Student: The target is the HPr-rel-A system PqqD family peptide chaperone from Undibacterium: MSHIIKKNPPLSPLWSLASPAQLCIRVWEDDETAVVYDARSGDTHLIEPLGLAILSLLRDEPHNIASINLQLTSLYAPEDHVSIFDLIPTVLRDMHDVGLIVEIPA

The starting nanobody, numbered sequentially, is: QVKLEESGGGLVQAGGSLRLSCAASGSTLGILMTGWFRQAPGKEREFVADILSIGSSTYYADSVKGRFTIYRDNYKNTVYLQMNSLKPEDTAVYYCNAFDIEEFRNYWGQGTQVTVSS

Predicted starting complex, target first:
């Protein structure tokens, strides 16, 4: 006879910079362009504003989506929160696909 | 729109210390990071340090690590650069910079001169 054990929901995955010492975030003063230089590959990635905010948070420590949303509320007006937060999963996937961030297993 | 006002520059002997201040006024909504750049005569402006407006992350150029400390007082809307163990090669005009993530735009202060004599 099987029984069902109630458990807390699993924690959201943590995101981390793939290689913090080798990813160099720059905002060019002349062009107002944000880039990440990846010393592992020599590649330069143009970074959209939301991606830059997320990568900057990850310089400090890993975050899950809930903590990213919480931290970003102070940067955006409340009327923008829904639209910005709806984009975060896509931005994370895009940065993961190009090797800038990794998921830390639970 | 944010406005930045630097202060604290001056003349100091090598090995000495100075603290620069960057006071922000106006709207700081959207400011992701605030920091310092410097420009010596005949050279290009170079990054010195920055601090996020969210969290506590700081970042330093290799040439100043261990000697300079950036920190923030949120009550005063002021970012400080504590410069210790100053060397003549630290002589430059120091500029406060703030980056607005919503506008995707840099703001600059007027600059403050730091001169380190041997």
């Amino acid at each position: 006879m099987s029984h069902i054990i109630k458990k807390n929901p699993p924690l959201s995955p943590l995101w981390s910079l793939a290689s913090p010492a080798q990813l160099c975030i720059r905002v060019w003063e002349d062009d107002e362009t944000a880039v990440v230089y990846d010393a592992r590959s020599g590649d330069t990635h143009l970074i959209e504003p939301l991606g830059l905010a997320i990568l900057s948070l990850l310089r400090d420590e890993p975050h899950n989506i809930a903590s990213i949303n919480l931290q970003l509320t102070s940067l955006y007006a409340p009327e923008d929160h829904v639209s910005i937060f709806d984009l975060i999963p896509t931005v994370l996937r895009d940065m993961h696909d190009v090797g800038l961030i990794v998921e830390i297993p639970a | 729109q944010v406005k930045l006002e630097e202060s604290g520059g001056g003349l100091v002997q090598a090995g000495g210390s100075l603290r620069l201040s960057c006071a922000a006024s106006g709207s700081t909504l959207g400011i992701l990071m605030t920091g310092w750049f410097r420009q010596a005569p005949g050279k290009e402006r170079e990054f010195v340090a920055d601090i996020l407006s969210i969290g506590s992350s700081t970042y330093y150029a290799d040439s100043v690590k261990g000697r300079f400390t950036i920190y923030r007082d949120n009550y005063k809307n002021t970012v400080y650069l504590q410069m210790n163990s100053l060397k003549p090669e630290d002589t430059a005009v120091y500029y406060c910079n703030a980056f607005d993530i919503e506008e995707f735009r840099n703001y600059w202060g007027q600059g403050t001169q730091v001169t380190v004599s041997s």

Tutor: Every structure and outcome here comes from computation, not experiment.

Student: What do lysine in place of the binder's Ser56, glutamate in place of Tyr59 and phenylalanine in place of Glu102 do?

Tutor: Together they are predicted to be neutral, so the start remains the reference. Glu59 forms a salt bridge with target Arg59, and Phe102 rests against target Leu75 and Tyr76, removing a like charge near Asp80. These apparent gains bring no net advantage.

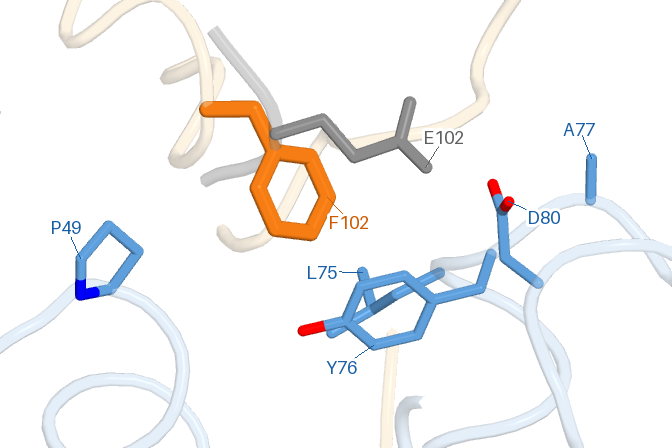
Phenylalanine (orange) in place of Glu102 (gray), near target Leu75, Tyr76 and Asp80 (blue). Each close-up shows one of several predicted models, with close polar atoms joined by dashes; a bond that most other predictions lack is treated as absent in the text.

Student: And glutamate in place of Leu29, arginine in place of Ser56 and glutamate in place of Ser57?

Tutor: That variant comes out far behind, with no reliable placement. Losing Leu29's hydrophobic contact with target Leu75 could hurt, as could an acid beside target Asp60.

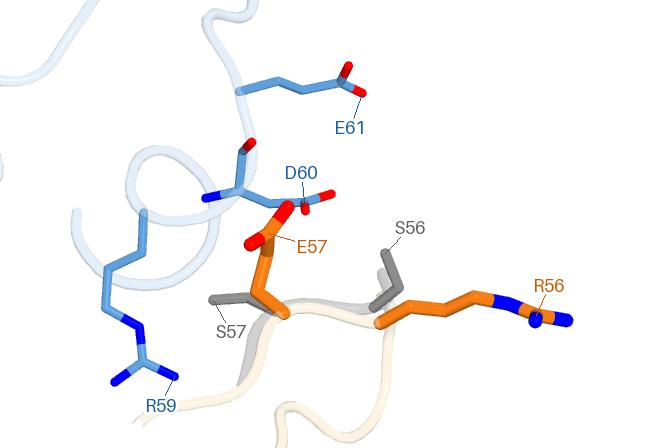
Binder Arg56 and Glu57, overlaid on the reference pose near target Arg59 and Asp60.

Student: What about proline in place of Ile54, asparagine in place of Ile101 and lysine in place of Arg105?

Tutor: The modelled interface deteriorates sharply, and the pose becomes uncertain. Both isoleucines touch target Leu75 in the reference, so lost nonpolar packing is a plausible cause.

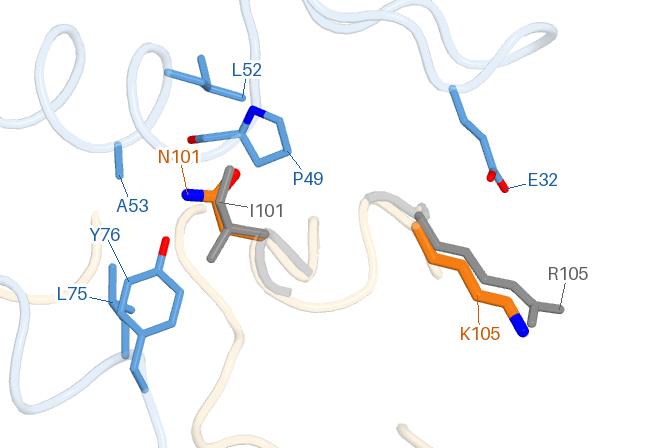
Binder Asn101 and Lys105, overlaid on the reference pose near target Glu32, Pro49 and Leu75.

Student: Serine in place of Asn106?

Tutor: This is predicted to be strongly beneficial and becomes the reference. The CDR3 asparagine only grazes the target, whereas serine hydrogen-bonds to target Glu29 through both backbone and side chain. Binder Phe99 and Phe104 gain packing, although Arg45 loses its salt bridge. The smaller residue may let the loop settle closer.

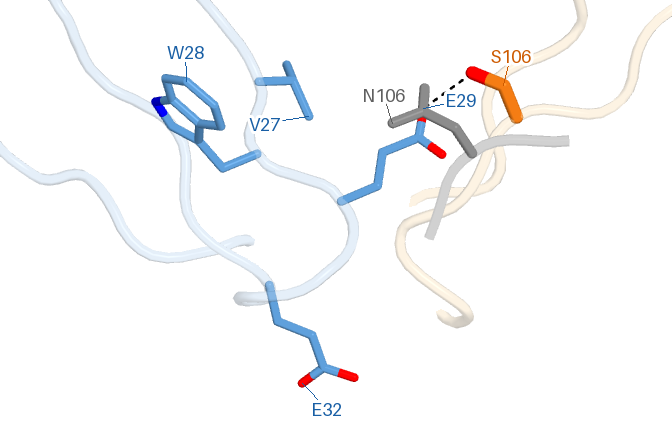
Serine in place of Asn106, near target Glu29.

Student: Asparagine in place of Ser57, tyrosine in place of Phe99 and lysine in place of Arg105?

Tutor: They are computed to be very unfavorable, leaving no dependable pose. Phe99 lies against target Val27 and Leu52, where a hydroxyl may fit poorly, but its effect is not isolated.

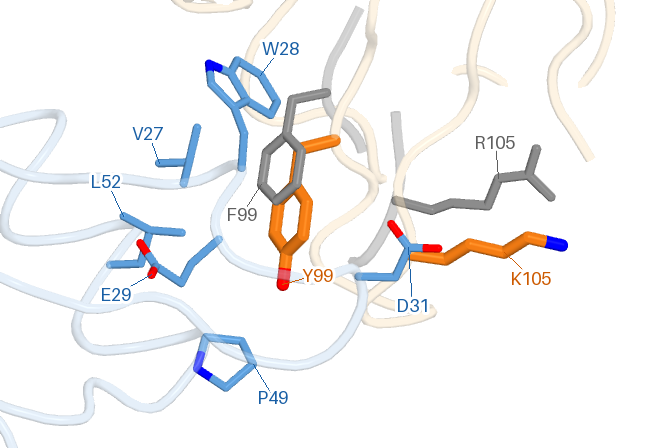
Binder Tyr99 and Lys105, near target Val27, Glu29 and Leu52.

Student: How about asparagine in place of the binder's Leu52, glutamine in place of Ile101 and tyrosine in place of Phe104?

Tutor: The variant falls far behind in the prediction and cannot be placed confidently. All three positions become more polar, which probably suits the target's Pro49 and Leu52 less well than Ile101 and Phe104 do.

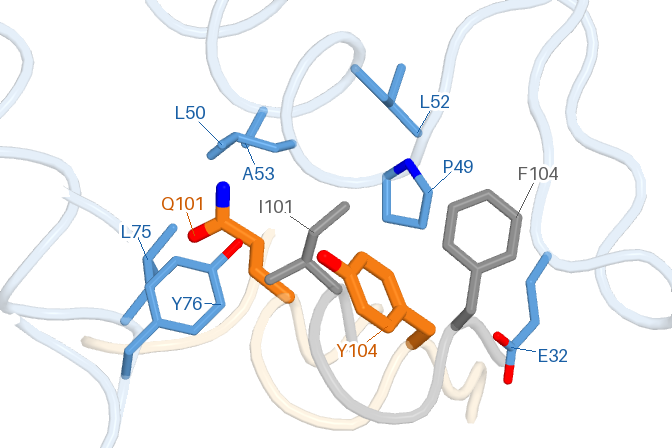
Binder Gln101 and Tyr104, overlaid on the reference pose near target Pro49 and Leu52.

Student: Tyrosine in place of Phe99, valine in place of Ile101 and glycine in place of Ser106?

Tutor: This set is predicted to be highly deleterious, and the binder shifts. Tyr99 gains a hydrogen bond to the backbone of target Glu32, but the shorter valine reaches only target Pro49, and glycine loses the bonds to target Glu29.

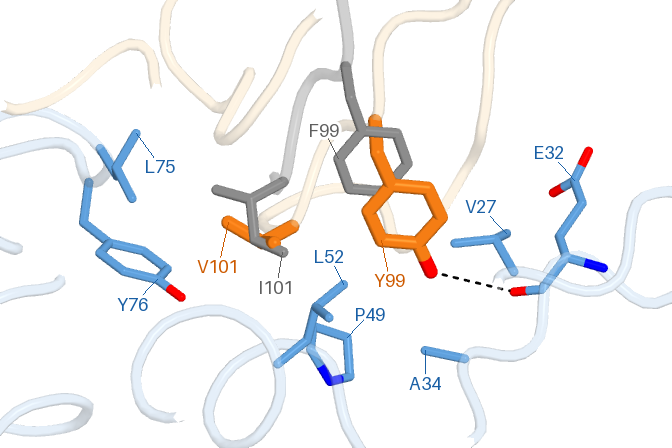
Binder Tyr99 and Val101, near target Glu32, Pro49 and Leu52.

Student: Methionine in place of Ser53 and glycine in place of Ser57?

Tutor: The modelled interface improves, and both join the reference. Neither new residue makes much contact, but neighboring Ile54 and Gly55 now engage target Gln71, and binder Leu52 meets target Leu57. CDR2 may be settling differently, offsetting the polar bonds that Asp50 and position 57 no longer make to target Arg59.

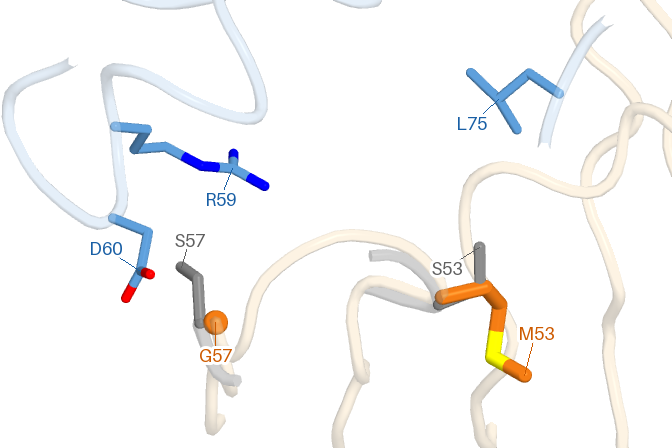
Binder Met53 and Gly57, with target Arg59, Asp60 and Leu75.

Student: Tryptophan in place of Tyr59?

Tutor: It comes out far behind, with the pose unresolved. Tyrosine leans on target Arg59, and the larger ring may not fit in this setting.

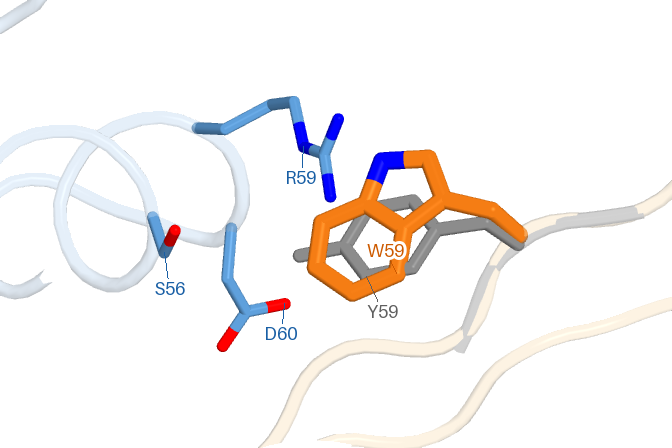
Tryptophan in place of Tyr59, overlaid on the reference pose near target Arg59.

Student: And tryptophan in place of Phe104?

Tutor: That is computed to be strongly unfavorable, again without a trustworthy pose. Phenylalanine nestles among target Val27, Glu32, Thr33, Ala34, Pro49 and Leu52, perhaps leaving no room for a second ring.

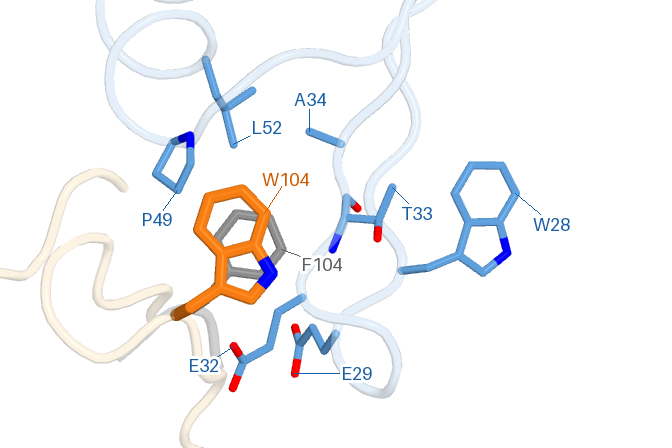
Tryptophan in place of Phe104, overlaid on the reference pose near target Glu32 and Pro49.

Student: Glutamate in place of Asp50, with tryptophan in place of Tyr59?

Tutor: The pair is predicted to be very deleterious, and its placement is uncertain. Asp50 has no lasting target contact in the reference, and lengthening it does not rescue the tryptophan.

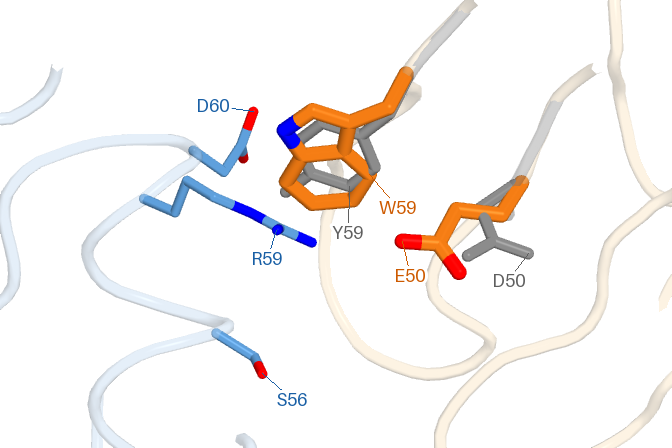
Binder Glu50 and Trp59, overlaid on the reference pose near target Arg59 and Asp60.

Student: What about those two substitutions plus histidine in place of Glu102?

Tutor: This variant comes out ahead in the prediction, and all three enter the reference. Glu50 forms a salt bridge with target Arg59, while Trp59 covers both that arginine and Asp60. His102 keeps the contact with target Tyr76 and hydrogen-bonds to the backbone of Leu75, which binder Gly30 releases. Only histidine separates this from the previous variant, so it makes the difference in this combination. Removing a negative charge may help, but the contacts do not fully explain the reversal.

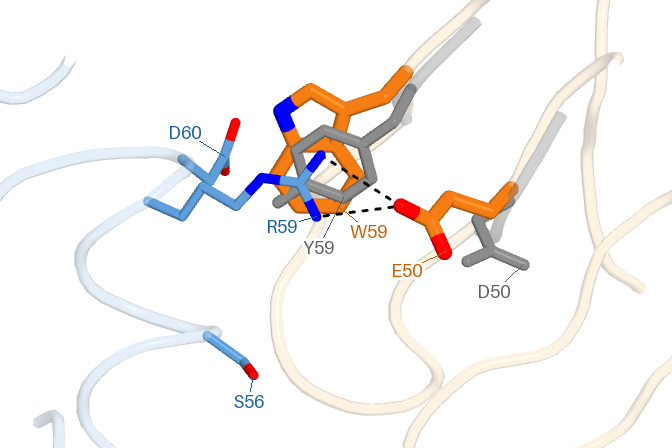
Binder Glu50 and Trp59, near target Arg59 and Asp60.

Student: Methionine in place of Leu29?

Tutor: It is predicted to be neutral, so leucine stays. Either hydrophobic side chain lets CDR1 lie against target Leu75, Tyr76 and Ala77.

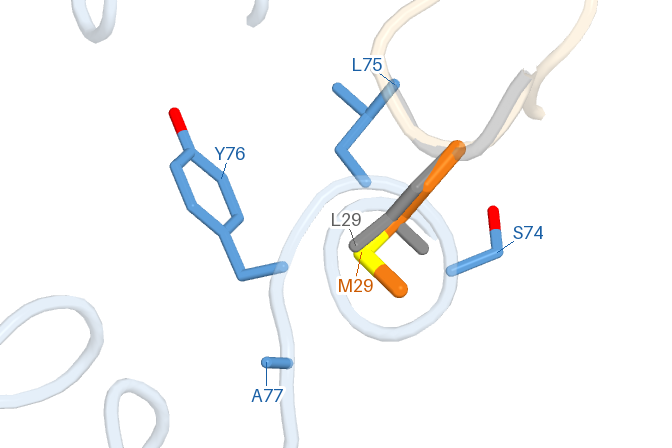
Methionine in place of Leu29, near target Leu75, Tyr76 and Ala77.

Student: Tyrosine in place of Trp59, lysine in place of His102 and lysine in place of Arg105?

Tutor: The modelled interface deteriorates. Tyrosine gives up packing against target Asp60, and Lys102 lacks histidine's bond to target Leu75, though Gly30 regains its own. Position 105 stays peripheral.

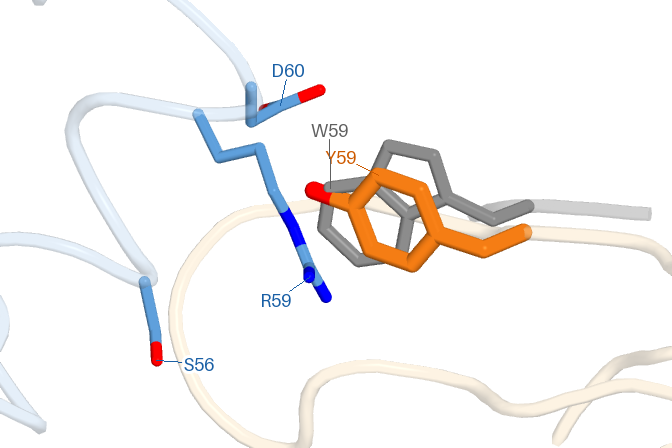
Tyrosine in place of Trp59, near target Arg59 and Asp60.

Student: Isoleucine in place of Gly30?

Tutor: This is computed to be unfavorable. Isoleucine presses against target Leu75, which glycine only brushes, but binder Leu29 loses its packing there and on target Tyr76 and Ala77. The added bulk seems to displace its neighbor.

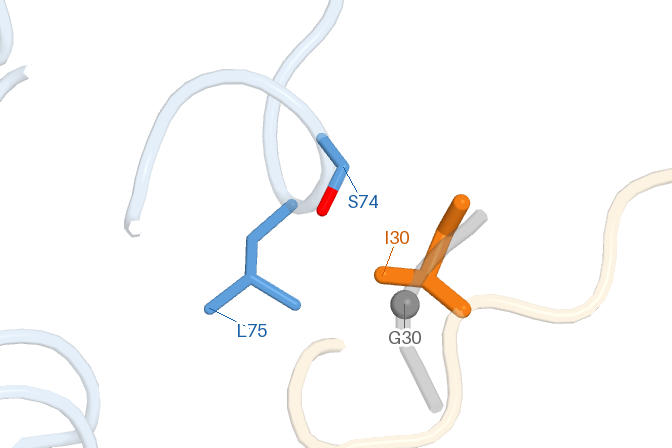
Isoleucine in place of Gly30, near target Ser74 and Leu75.

Student: Phenylalanine in place of Ile54 and methionine in place of Phe99?

Tutor: They come out far behind, with no convincing pose. Ile54 fits among target Leu57, Gln71 and Leu75, where a ring may be too bulky, and methionine lacks Phe99's flat face. Either could be responsible.

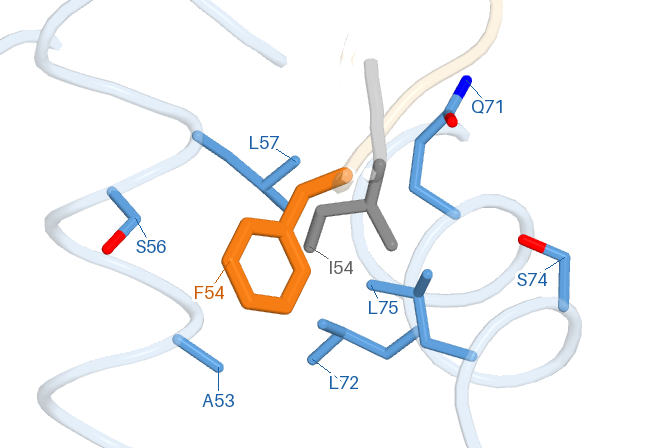
Phenylalanine in place of Ile54, near target Leu57, Gln71 and Leu75.

Student: Arginine in place of Gly30, leucine in place of Phe104 and alanine in place of Ser106?

Tutor: The combination is predicted to be deleterious. Leucine misses target Val27, Ala34 and Leu52, which phenylalanine reaches, and alanine keeps only the backbone bond to target Glu29. Arginine adds little contact.

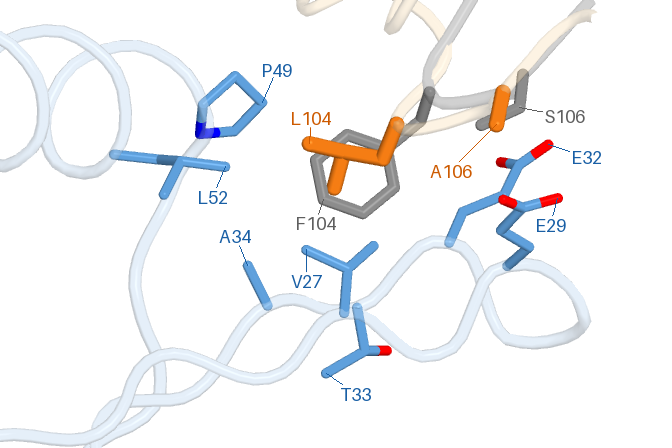
Binder Leu104 and Ala106, near target Glu29, Glu32 and Pro49.

Student: Which design is best overall?

Tutor: The one carrying Glu50, Met53, Gly57, Trp59, His102 and Ser106, which comes out far ahead of the start in the prediction: QVKLEESGGGLVQAGGSLRLSCAASGSTLGILMTGWFRQAPGKEREFVAEILMIGSGTWYADSVKGRFTIYRDNYKNTVYLQMNSLKPEDTAVYYCNAFDIHEFRSYWGQGTQVTVSS

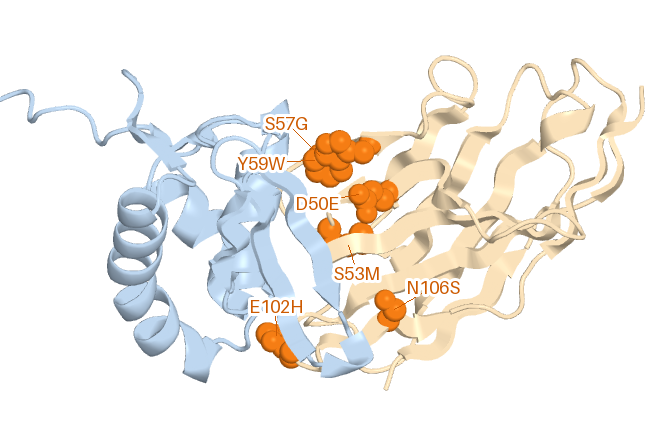
The final complex, with the target pale blue, the binder pale orange and substituted side chains as orange spheres.

Student: What does this target want from a binder?

Tutor: The predictions favor a hydrophobic CDR3 center of Phe99, Ile101 and Phe104 over target Val27, Pro49 and Leu52, with a small hydrogen-bonding serine at 106 for target Glu29. They also favor aliphatic side chains at binder positions 29 and 54 around target Leu75, and glycine at 30.

In CDR2, Met53 and Gly57 are favored as a pair. Glu50 and Trp59 suit target Arg59 and Asp60, but come out ahead only alongside His102. The predictions argue against extra bulk at 30 or 104, and against combinations that shrink the hydrophobic center or make it more polar.